# Mutating a nanobody against a GIY-YIG domain protein

The target is a GIY-YIG domain-containing protein from the Patescibacteria group: MFYVYILRTTANTLYSGQTNNLKRRVEEHATLGGRASKYIKRFLGCKLVYYEIWPTRSKAMRREIELKKLSHIEKETLIKQNQIPLTNF

The starting binder is a nanobody: QVQLVESGGGLVQAGGSLRLSCAASGSISGIPLDGWYRQAPGKQRELVAAIDDDDDSDYADSVKGRFTISRDNAKNTVYLQMNSLKPGDTAVYYCNLQQRSGLYFVGYWGQGTQVTVSS

This is the structural model for those sequences.
Amino acid sequence: MFYVYILRTTANTLYSGQTNNLKRRVEEHATLGGRASKYIKRFLGCKLVYYEIWPTRSKAMRREIELKKLSHIEKETLIKQNQIPLTNF
Amino acid sequence: QVQLVESGGGLVQAGGSLRLSCAASGSISGIPLDGWYRQAPGKQRELVAAIDDDDDSDYADSVKGRFTISRDNAKNTVYLQMNSLKPGDTAVYYCNLQQRSGLYFVGYWGQGTQVTVSS
């Protein structure tokens, strides 16, 4: 399984990424450790607000590229319209 | 607007089989991703299987080799064939359909179907 996700920062900005282990990746960003993205490290914290689960890495990578093209408002619409349970992370 | 109706749940003995169906109706266009999720009492909803618009699929480790996701695009229906069922498979099963709208998706959930596996 391959995950495409969106994090919300403490400054209310939106960051998108791709991983094969969403729980670990969210924990890495939340701890602001060396494996957190340079973007996320600029903020005091972040939380998971959206994810998709893809059966192939190539589809997940293409989808990550699409998410990075969305404006902030378009990402907010995506988050609001997709009520995937987030409590696992 | 899309509506999803799950069917095929029920009570079954351990080692038995069930086939779940998720029929989509309404204004259906461009469905790049479908999935089956399950939620047992007191547990969080978890992904069971996913299938994309090229019919590539993947499964949770707990169901690999026992469950098969498939779809029939002519009927706008996604299936979950569940074989060698175990009491630990007892849950409400939900289908999820993602419909493409430009670069973003609109997701729909069914209301769920109960699967109960007795020992």
């Amino acid at each position: 399984m391959f995950y495409v996700y969106i994090l919300r920062t403490t400054a209310n900005t939106l960051y998108s990424g791709q991983t094969n282990n969403l729980k670990r990746r969210v924990e890495e960003h939340a701890t602001l450790g060396g494996r957190a993205s340079k973007y996320i490290k600029r903020f005091l914290g972040c939380k998971l607000v959206y994810y998709e689960i893809w059966p192939t890495r190539s589809k997940a990578m293409r989808r990550e590229i699409e998410l990075k093209k969305l404006s902030h408002i378009e990402k907010e619409t995506l988050i609001k319209q997709n009520q995937i349970p987030l409590t696992n992370f | 607007q899309v509506q999803l109706v799950e069917s095929g749940g029920g009570l079954v003995q351990a080692g038995g089989s069930l086939r779940l169906s998720c029929a989509a109706s309404g204004s259906i266009s461009g469905i790049p991703l479908d999935g089956w999720y399950r939620q047992a009492p007191g547990k969080q909803r978890e992904l069971v299987a996913a299938i994309d618009d090229d019919d590539d699929s993947d499964y949770a480790d707990s169901v690999k080799g026992r469950f098969t996701i498939s779809r029939d695009n002519a009927k706008n229906t996604v299936y979950l064939q569940m074989n060698s069922l175990k009491p630990g498979d007892t849950a409400v099963y939900y289908c999820n359909l993602q419909q493409r709208s430009g670069l973003y998706f609109v997701g729909y959930w069914g209301q769920g179907t109960q699967v109960t596996v007795s020992s």

The site combines a target strand running from Tyr50 to Trp54, helical residues including Lys59, Arg63, Glu66 and Asn82, and both ends of the chain. The nanobody meets it with CDR2, CDR3, a little of CDR1 and part of its framework. Residues are numbered sequentially along each chain, without an antibody numbering scheme. All structures and binding effects described here are computed predictions, not laboratory measurements.

## 1. Asp53→Tyr/Gly107→Asn

Binder Asp53, in CDR2, forms a salt bridge with target Lys59, while Gly107, in CDR3, hydrogen-bonds through its backbone to target Asn82. The candidate is predicted to bind more weakly than the starting design.

Tyr53 rests against target Trp54, and Asn107 bonds to Asn82 and touches Ile84. Binder Asp56 takes up a salt bridge with Lys59, but binder Asp52 leaves Trp54, and framework Gln44 loses a hydrogen bond to target Thr87. Removing the charge at position 53 may be costly, although the mutations cannot be judged separately.

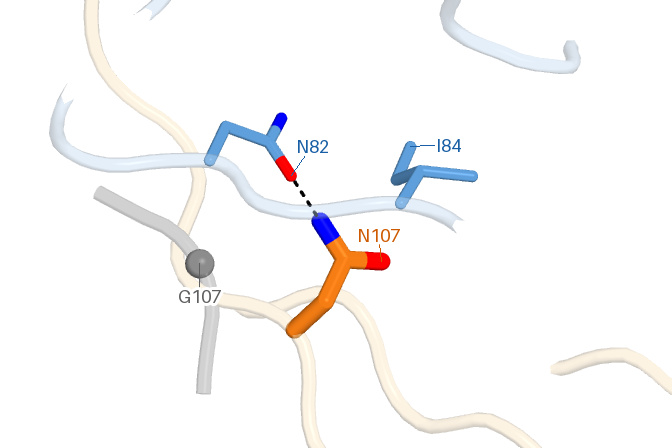
Gly107→Asn beside target Asn82 and Ile84, with the old side chain gray, the new one orange and target residues blue, as in all close-ups. In every panel, a dashed line is a polar contact in that particular model; the text follows the consensus of the predictions, so the two can differ.

## 2. Ser57→Gly

Ser57, in the binder's CDR2, only grazes target Pro55. With glycine here, the nanobody is predicted to bind more weakly.

The marginal contact remains, but binder Asp52 no longer lies against target Trp54. Glycine allows more backbone conformations, so it may loosen the loop.

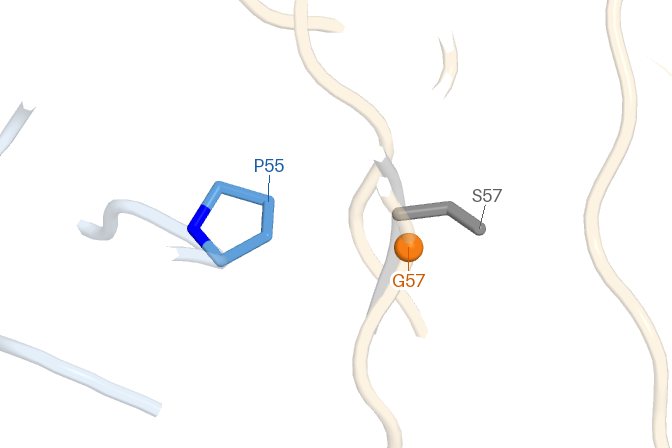
Ser57→Gly beside target Pro55.

## 3. Ser57→Phe/Leu103→Gln

A change at the same serine accompanies one at CDR3 Leu103, which lies against target Glu66 and Leu70 and makes a backbone hydrogen bond to Arg63. This candidate is predicted to bind much more weakly.

The model cannot place it with confidence, so its contacts are unknown. Phenylalanine might crowd CDR2, or polar glutamine might be a poor partner for Leu70.

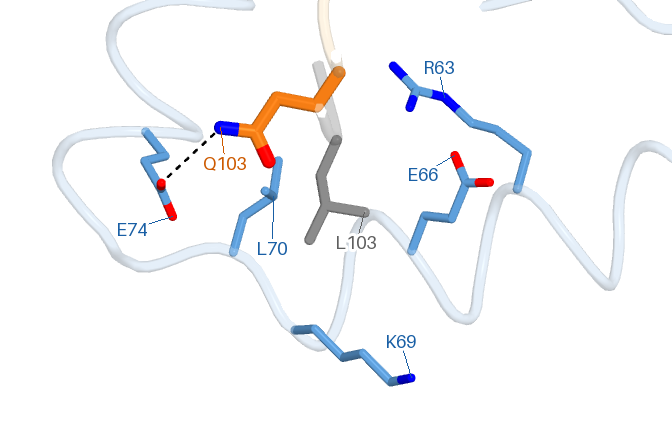
Leu103→Gln with target Arg63, Glu66, Lys69, Leu70 and Glu74.

## 4. Asp52→Glu/Leu103→Lys

Binder Asp52 sits against target Trp54 and Pro55 and pairs with Lys59, while Leu103 covers target Glu66 and Leu70. Together, the mutations are predicted to make the nanobody bind far more weakly.

No reliable arrangement emerges. Glutamate keeps the charge but may be too long, and lysine brings a positive charge near target Arg63 and Lys69. Either could be responsible.

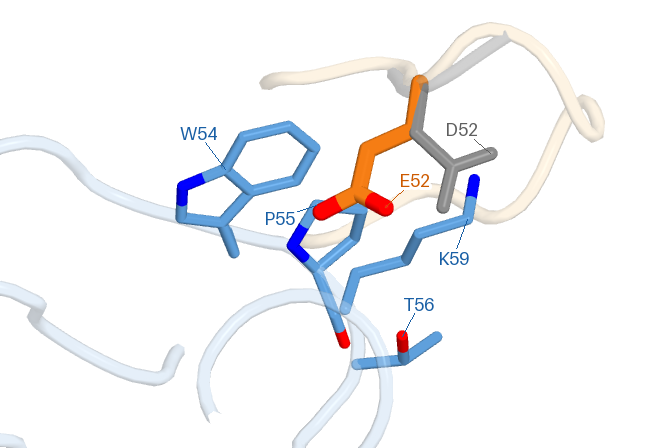
Asp52→Glu, laid onto the earlier design's pose, with target Trp54, Pro55, Thr56 and Lys59.

## 5. Asp54→Gln

Asp54 of the binder's CDR2 also forms a salt bridge with target Lys59. The glutamine candidate is predicted to bind much more weakly.

Its position on the target is uncertain. Glutamine is neutral and longer, which suggests that a short acidic side chain matters here even with other aspartates nearby.

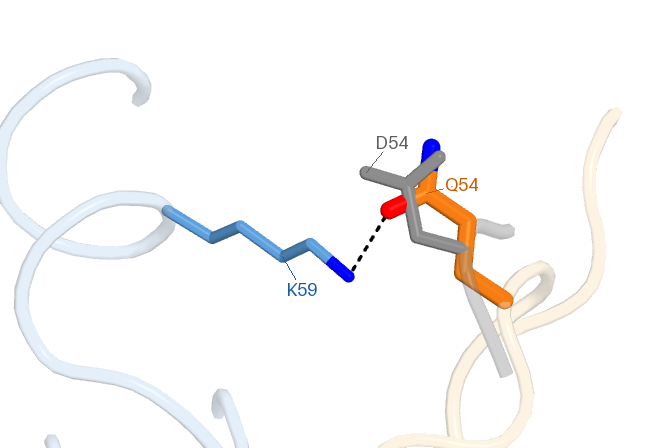
Asp54→Gln beside target Lys59.

## 6. Asp52→Tyr

This mutation puts an aromatic ring in place of the binder aspartate that touches target Trp54, Pro55 and Lys59. The result is predicted to bind far more weakly.

The model finds no convincing complex. Tyrosine cannot form the salt bridge and, like glutamate, is larger than aspartate, so the space may suit only a compact residue.

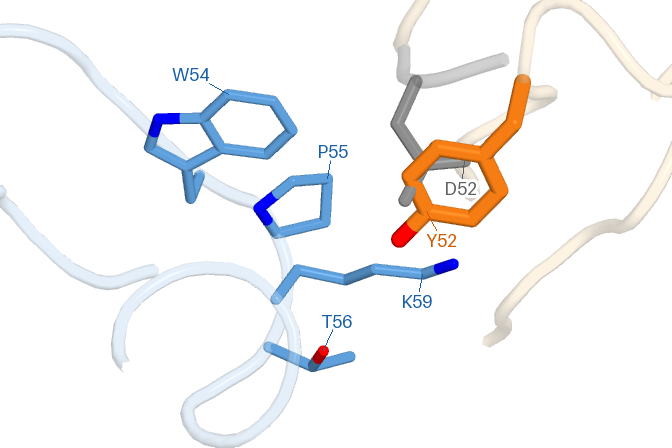
Asp52→Tyr with target Trp54, Pro55, Thr56 and Lys59.

## 7. Ser57→Ala

Binder Ser57, at the edge of target Pro55, loses its hydroxyl group. Predicted binding is essentially unchanged, and the starting sequence remains the best design so far.

Alanine brushes Pro55 as serine does. The hydroxyl therefore seems dispensable, whereas the contrast with glycine suggests that a small side chain helps to steady the loop.

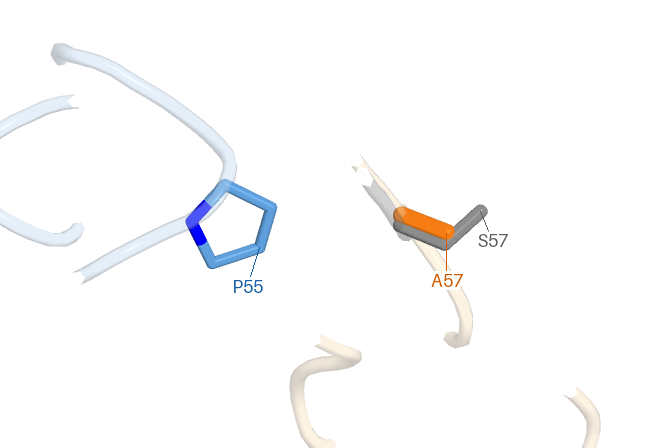
Ser57→Ala beside target Pro55.

## 8. Asp53→Glu

Binder Asp53, a partner of target Lys59, is lengthened by one methylene group. The candidate is predicted to bind more weakly.

Glu53 loses the salt bridge and merely skims target Trp54. Binder Asp52 and Asp54 settle against Lys59 and Asp56 pairs with it, apparently without making up the loss. Since tyrosine also gives up this bridge, position 53 seems to need aspartate's length as well as its charge.

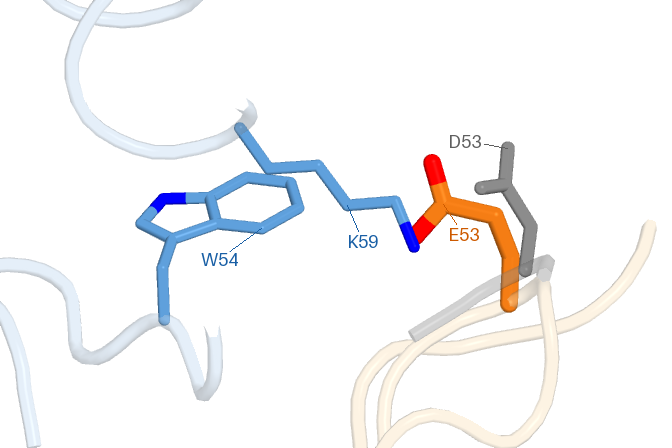
Asp53→Glu with target Trp54 and Lys59.

## 9. Arg100→Ser

Arg100, in the binder's CDR3, forms a salt bridge with target Glu66 but lies close to the like charge of target Arg63. With serine, the nanobody is predicted to bind much more weakly.

No dependable pose is obtained. The pairing with Glu66, which short, neutral serine cannot reproduce, probably outweighs any repulsion from Arg63.

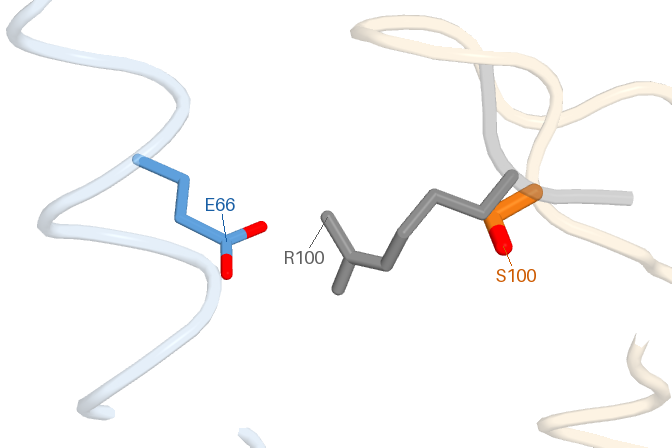
Arg100→Ser beside target Glu66.

## 10. Leu33→Tyr/Phe105→Leu

Leu33, in CDR1, touches target Trp54. Phe105, in CDR3, lies against target Glu52, Trp54 and Arg63, and its backbone bonds to Asn82. The double mutant is predicted to bind more weakly.

Tyr33 contacts target Ile53 and hydrogen-bonds to its backbone, while Leu105 retains only Glu52 and Arg63. Neither now packs against Trp54, and binder Asp52 also leaves it, leaning on Lys59. Uncovering the tryptophan is a plausible cause, though neither mutation is tested alone.

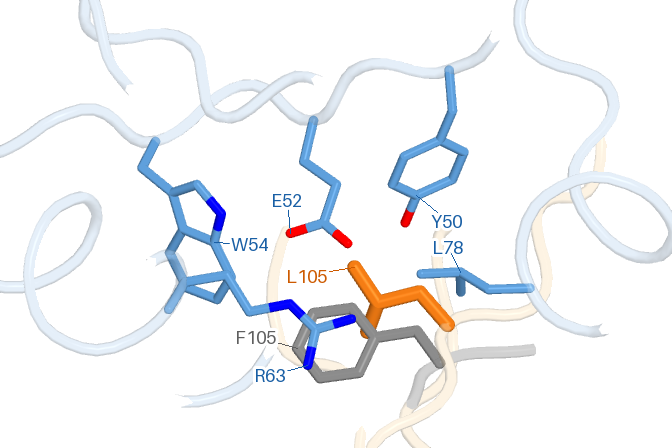
Phe105→Leu with target Tyr50, Glu52, Trp54, Arg63 and Leu78.

## 11. Ser57→Leu/Arg100→Ser

Binder Ser57, beside target Pro55, becomes larger, and Arg100, the partner of target Glu66, again becomes serine. This combination is predicted to bind far more weakly.

The complex cannot be modelled confidently. Arg100→Ser has this effect alone, so the result says little about leucine at position 57.

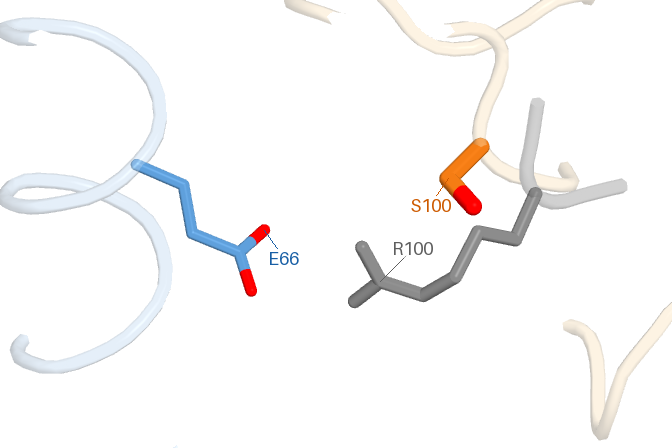
Arg100→Ser, laid onto the earlier design's pose, beside target Glu66.

## 12. Arg100→Lys/Gly107→Leu

Here the binder's partner for target Glu66 keeps its positive charge, while Gly107, whose backbone bonds to target Asn82, gains a branched side chain. The candidate is predicted to bind much more weakly.

Its placement is again unresolved. Lysine may not reproduce the hydrogen bonding of arginine's guanidinium group, or leucine may obstruct the backbone's approach to Asn82.

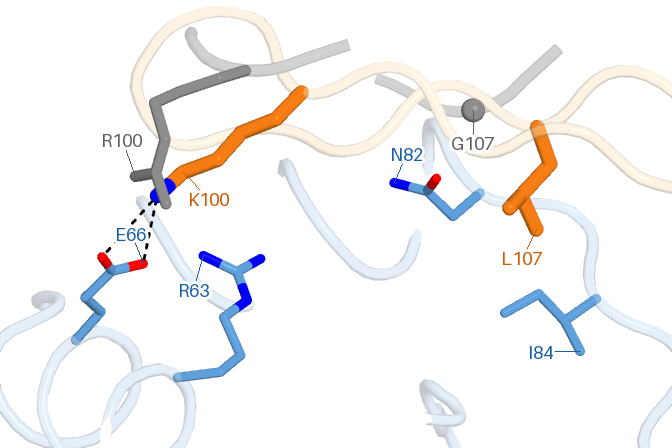
Arg100→Lys/Gly107→Leu with target Arg63, Glu66, Asn82 and Ile84.

## 13. Gly30→Asn/Gln98→Lys

Gly30, in CDR1, has no lasting contact with the target, and Gln98, in CDR3, only brushes target Tyr50, Asn82 and Ile84. This candidate is predicted to bind more tightly and becomes the best design so far, so both mutations are carried forward.

Asn30 likewise makes no persistent contact, whereas Lys98 lies against target Glu52. A long, positive side chain plausibly suits that acidic neighbor, although no salt bridge is seen and an indirect contribution from Asn30 cannot be excluded.

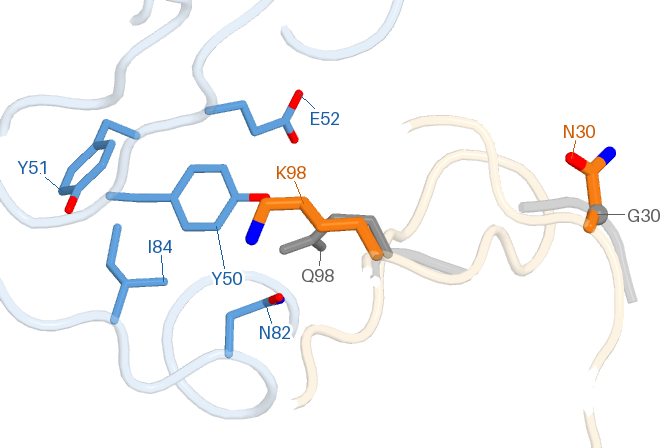
Gln98→Lys/Gly30→Asn with target Tyr50, Tyr51, Glu52, Asn82 and Ile84.

## 14. Val106→Arg

Val106, in the binder's CDR3, makes only glancing contact with target Gln81 and Asn82. Predicted binding stays about level with the best design so far, and valine is kept.

Arginine is similarly peripheral, although framework Trp109 gains contact with target Ile84. The side chain at position 106 probably faces mostly solvent.

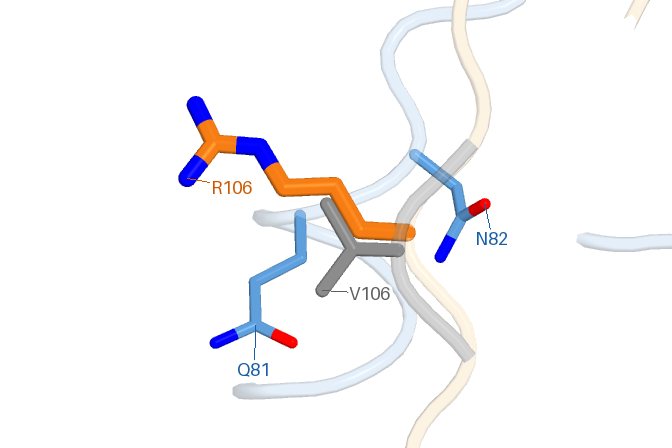
Val106→Arg with target Gln81 and Asn82.

## 15. Asp56→Lys

This mutation reverses the charge of CDR2 Asp56, which rests against target Thr56. It makes little difference to predicted binding and is not retained.

Lysine keeps the contact with Thr56. Unlike the other aspartates nearby, Asp56 does not pair with target Lys59 in the best design so far, which may explain the tolerance.

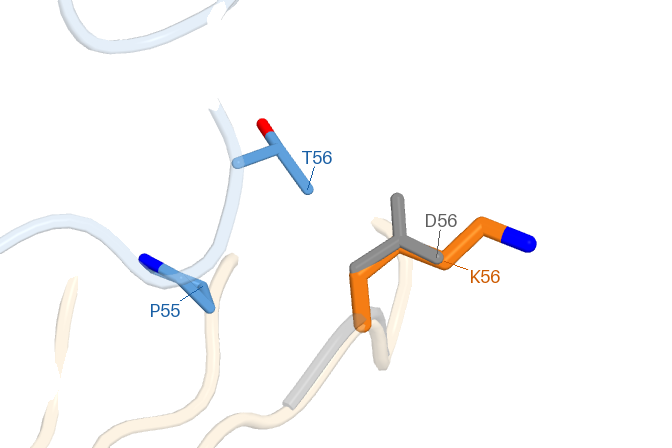
Asp56→Lys with target Pro55 and Thr56.

## 16. Tyr104→Leu

Tyr104, in the binder's CDR3, lies against Glu74, Thr77 and Leu78 of a target helix. The leucine candidate is predicted to bind more tightly and becomes the best design so far.

Leu104 keeps Glu74 and Thr77 but exchanges Leu78 for Leu70, and binder Gly107 gains a backbone-to-backbone hydrogen bond with target Gln81. The smaller nonpolar side chain may let CDR3 sit more snugly along the helix.

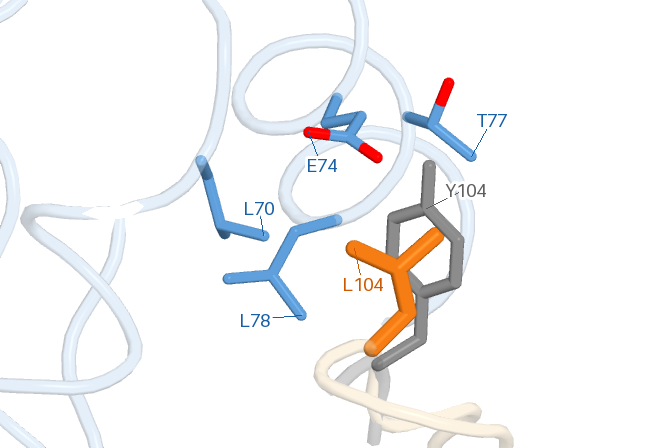
Tyr104→Leu with target Leu70, Glu74, Thr77 and Leu78.

## The final design and what the target favors

The best design overall carries Gly30→Asn/Gln98→Lys/Tyr104→Leu: QVQLVESGGGLVQAGGSLRLSCAASGSISNIPLDGWYRQAPGKQRELVAAIDDDDDSDYADSVKGRFTISRDNAKNTVYLQMNSLKPGDTAVYYCNLKQRSGLLFVGYWGQGTQVTVSS

It is predicted to bind far more tightly than the starting nanobody, although the modelled interface is only moderately confident. In this model, binder Lys98 also hydrogen-bonds to target Asn82.

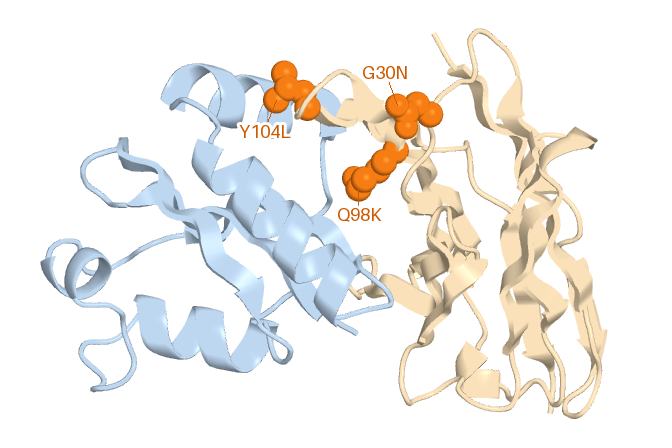
The final complex, with the target pale blue, the binder pale orange and side chains that differ from the start as orange spheres.

The predictions favor short acidic side chains at binder positions 52, 53 and 54, facing target Lys59, and arginine at 100, facing Glu66. They also favor keeping target Trp54 covered by binder Leu33 and Phe105, and placing leucine at 104 near target Leu70. Lys98 beside target Glu52, Leu103 beside Leu70 and Gly107 beside Gln81 and Asn82 belong to the preferred design, although the evidence for each comes from paired mutations. Framework contacts with the target's two ends complete the interface but are not tested.

Binder positions 56 and 106 appear tolerant, and 57 accepts serine or alanine. The predictions argue against glycine at 57, against enlarging or neutralizing the aspartates around target Lys59, and against giving up the salt bridge to Glu66.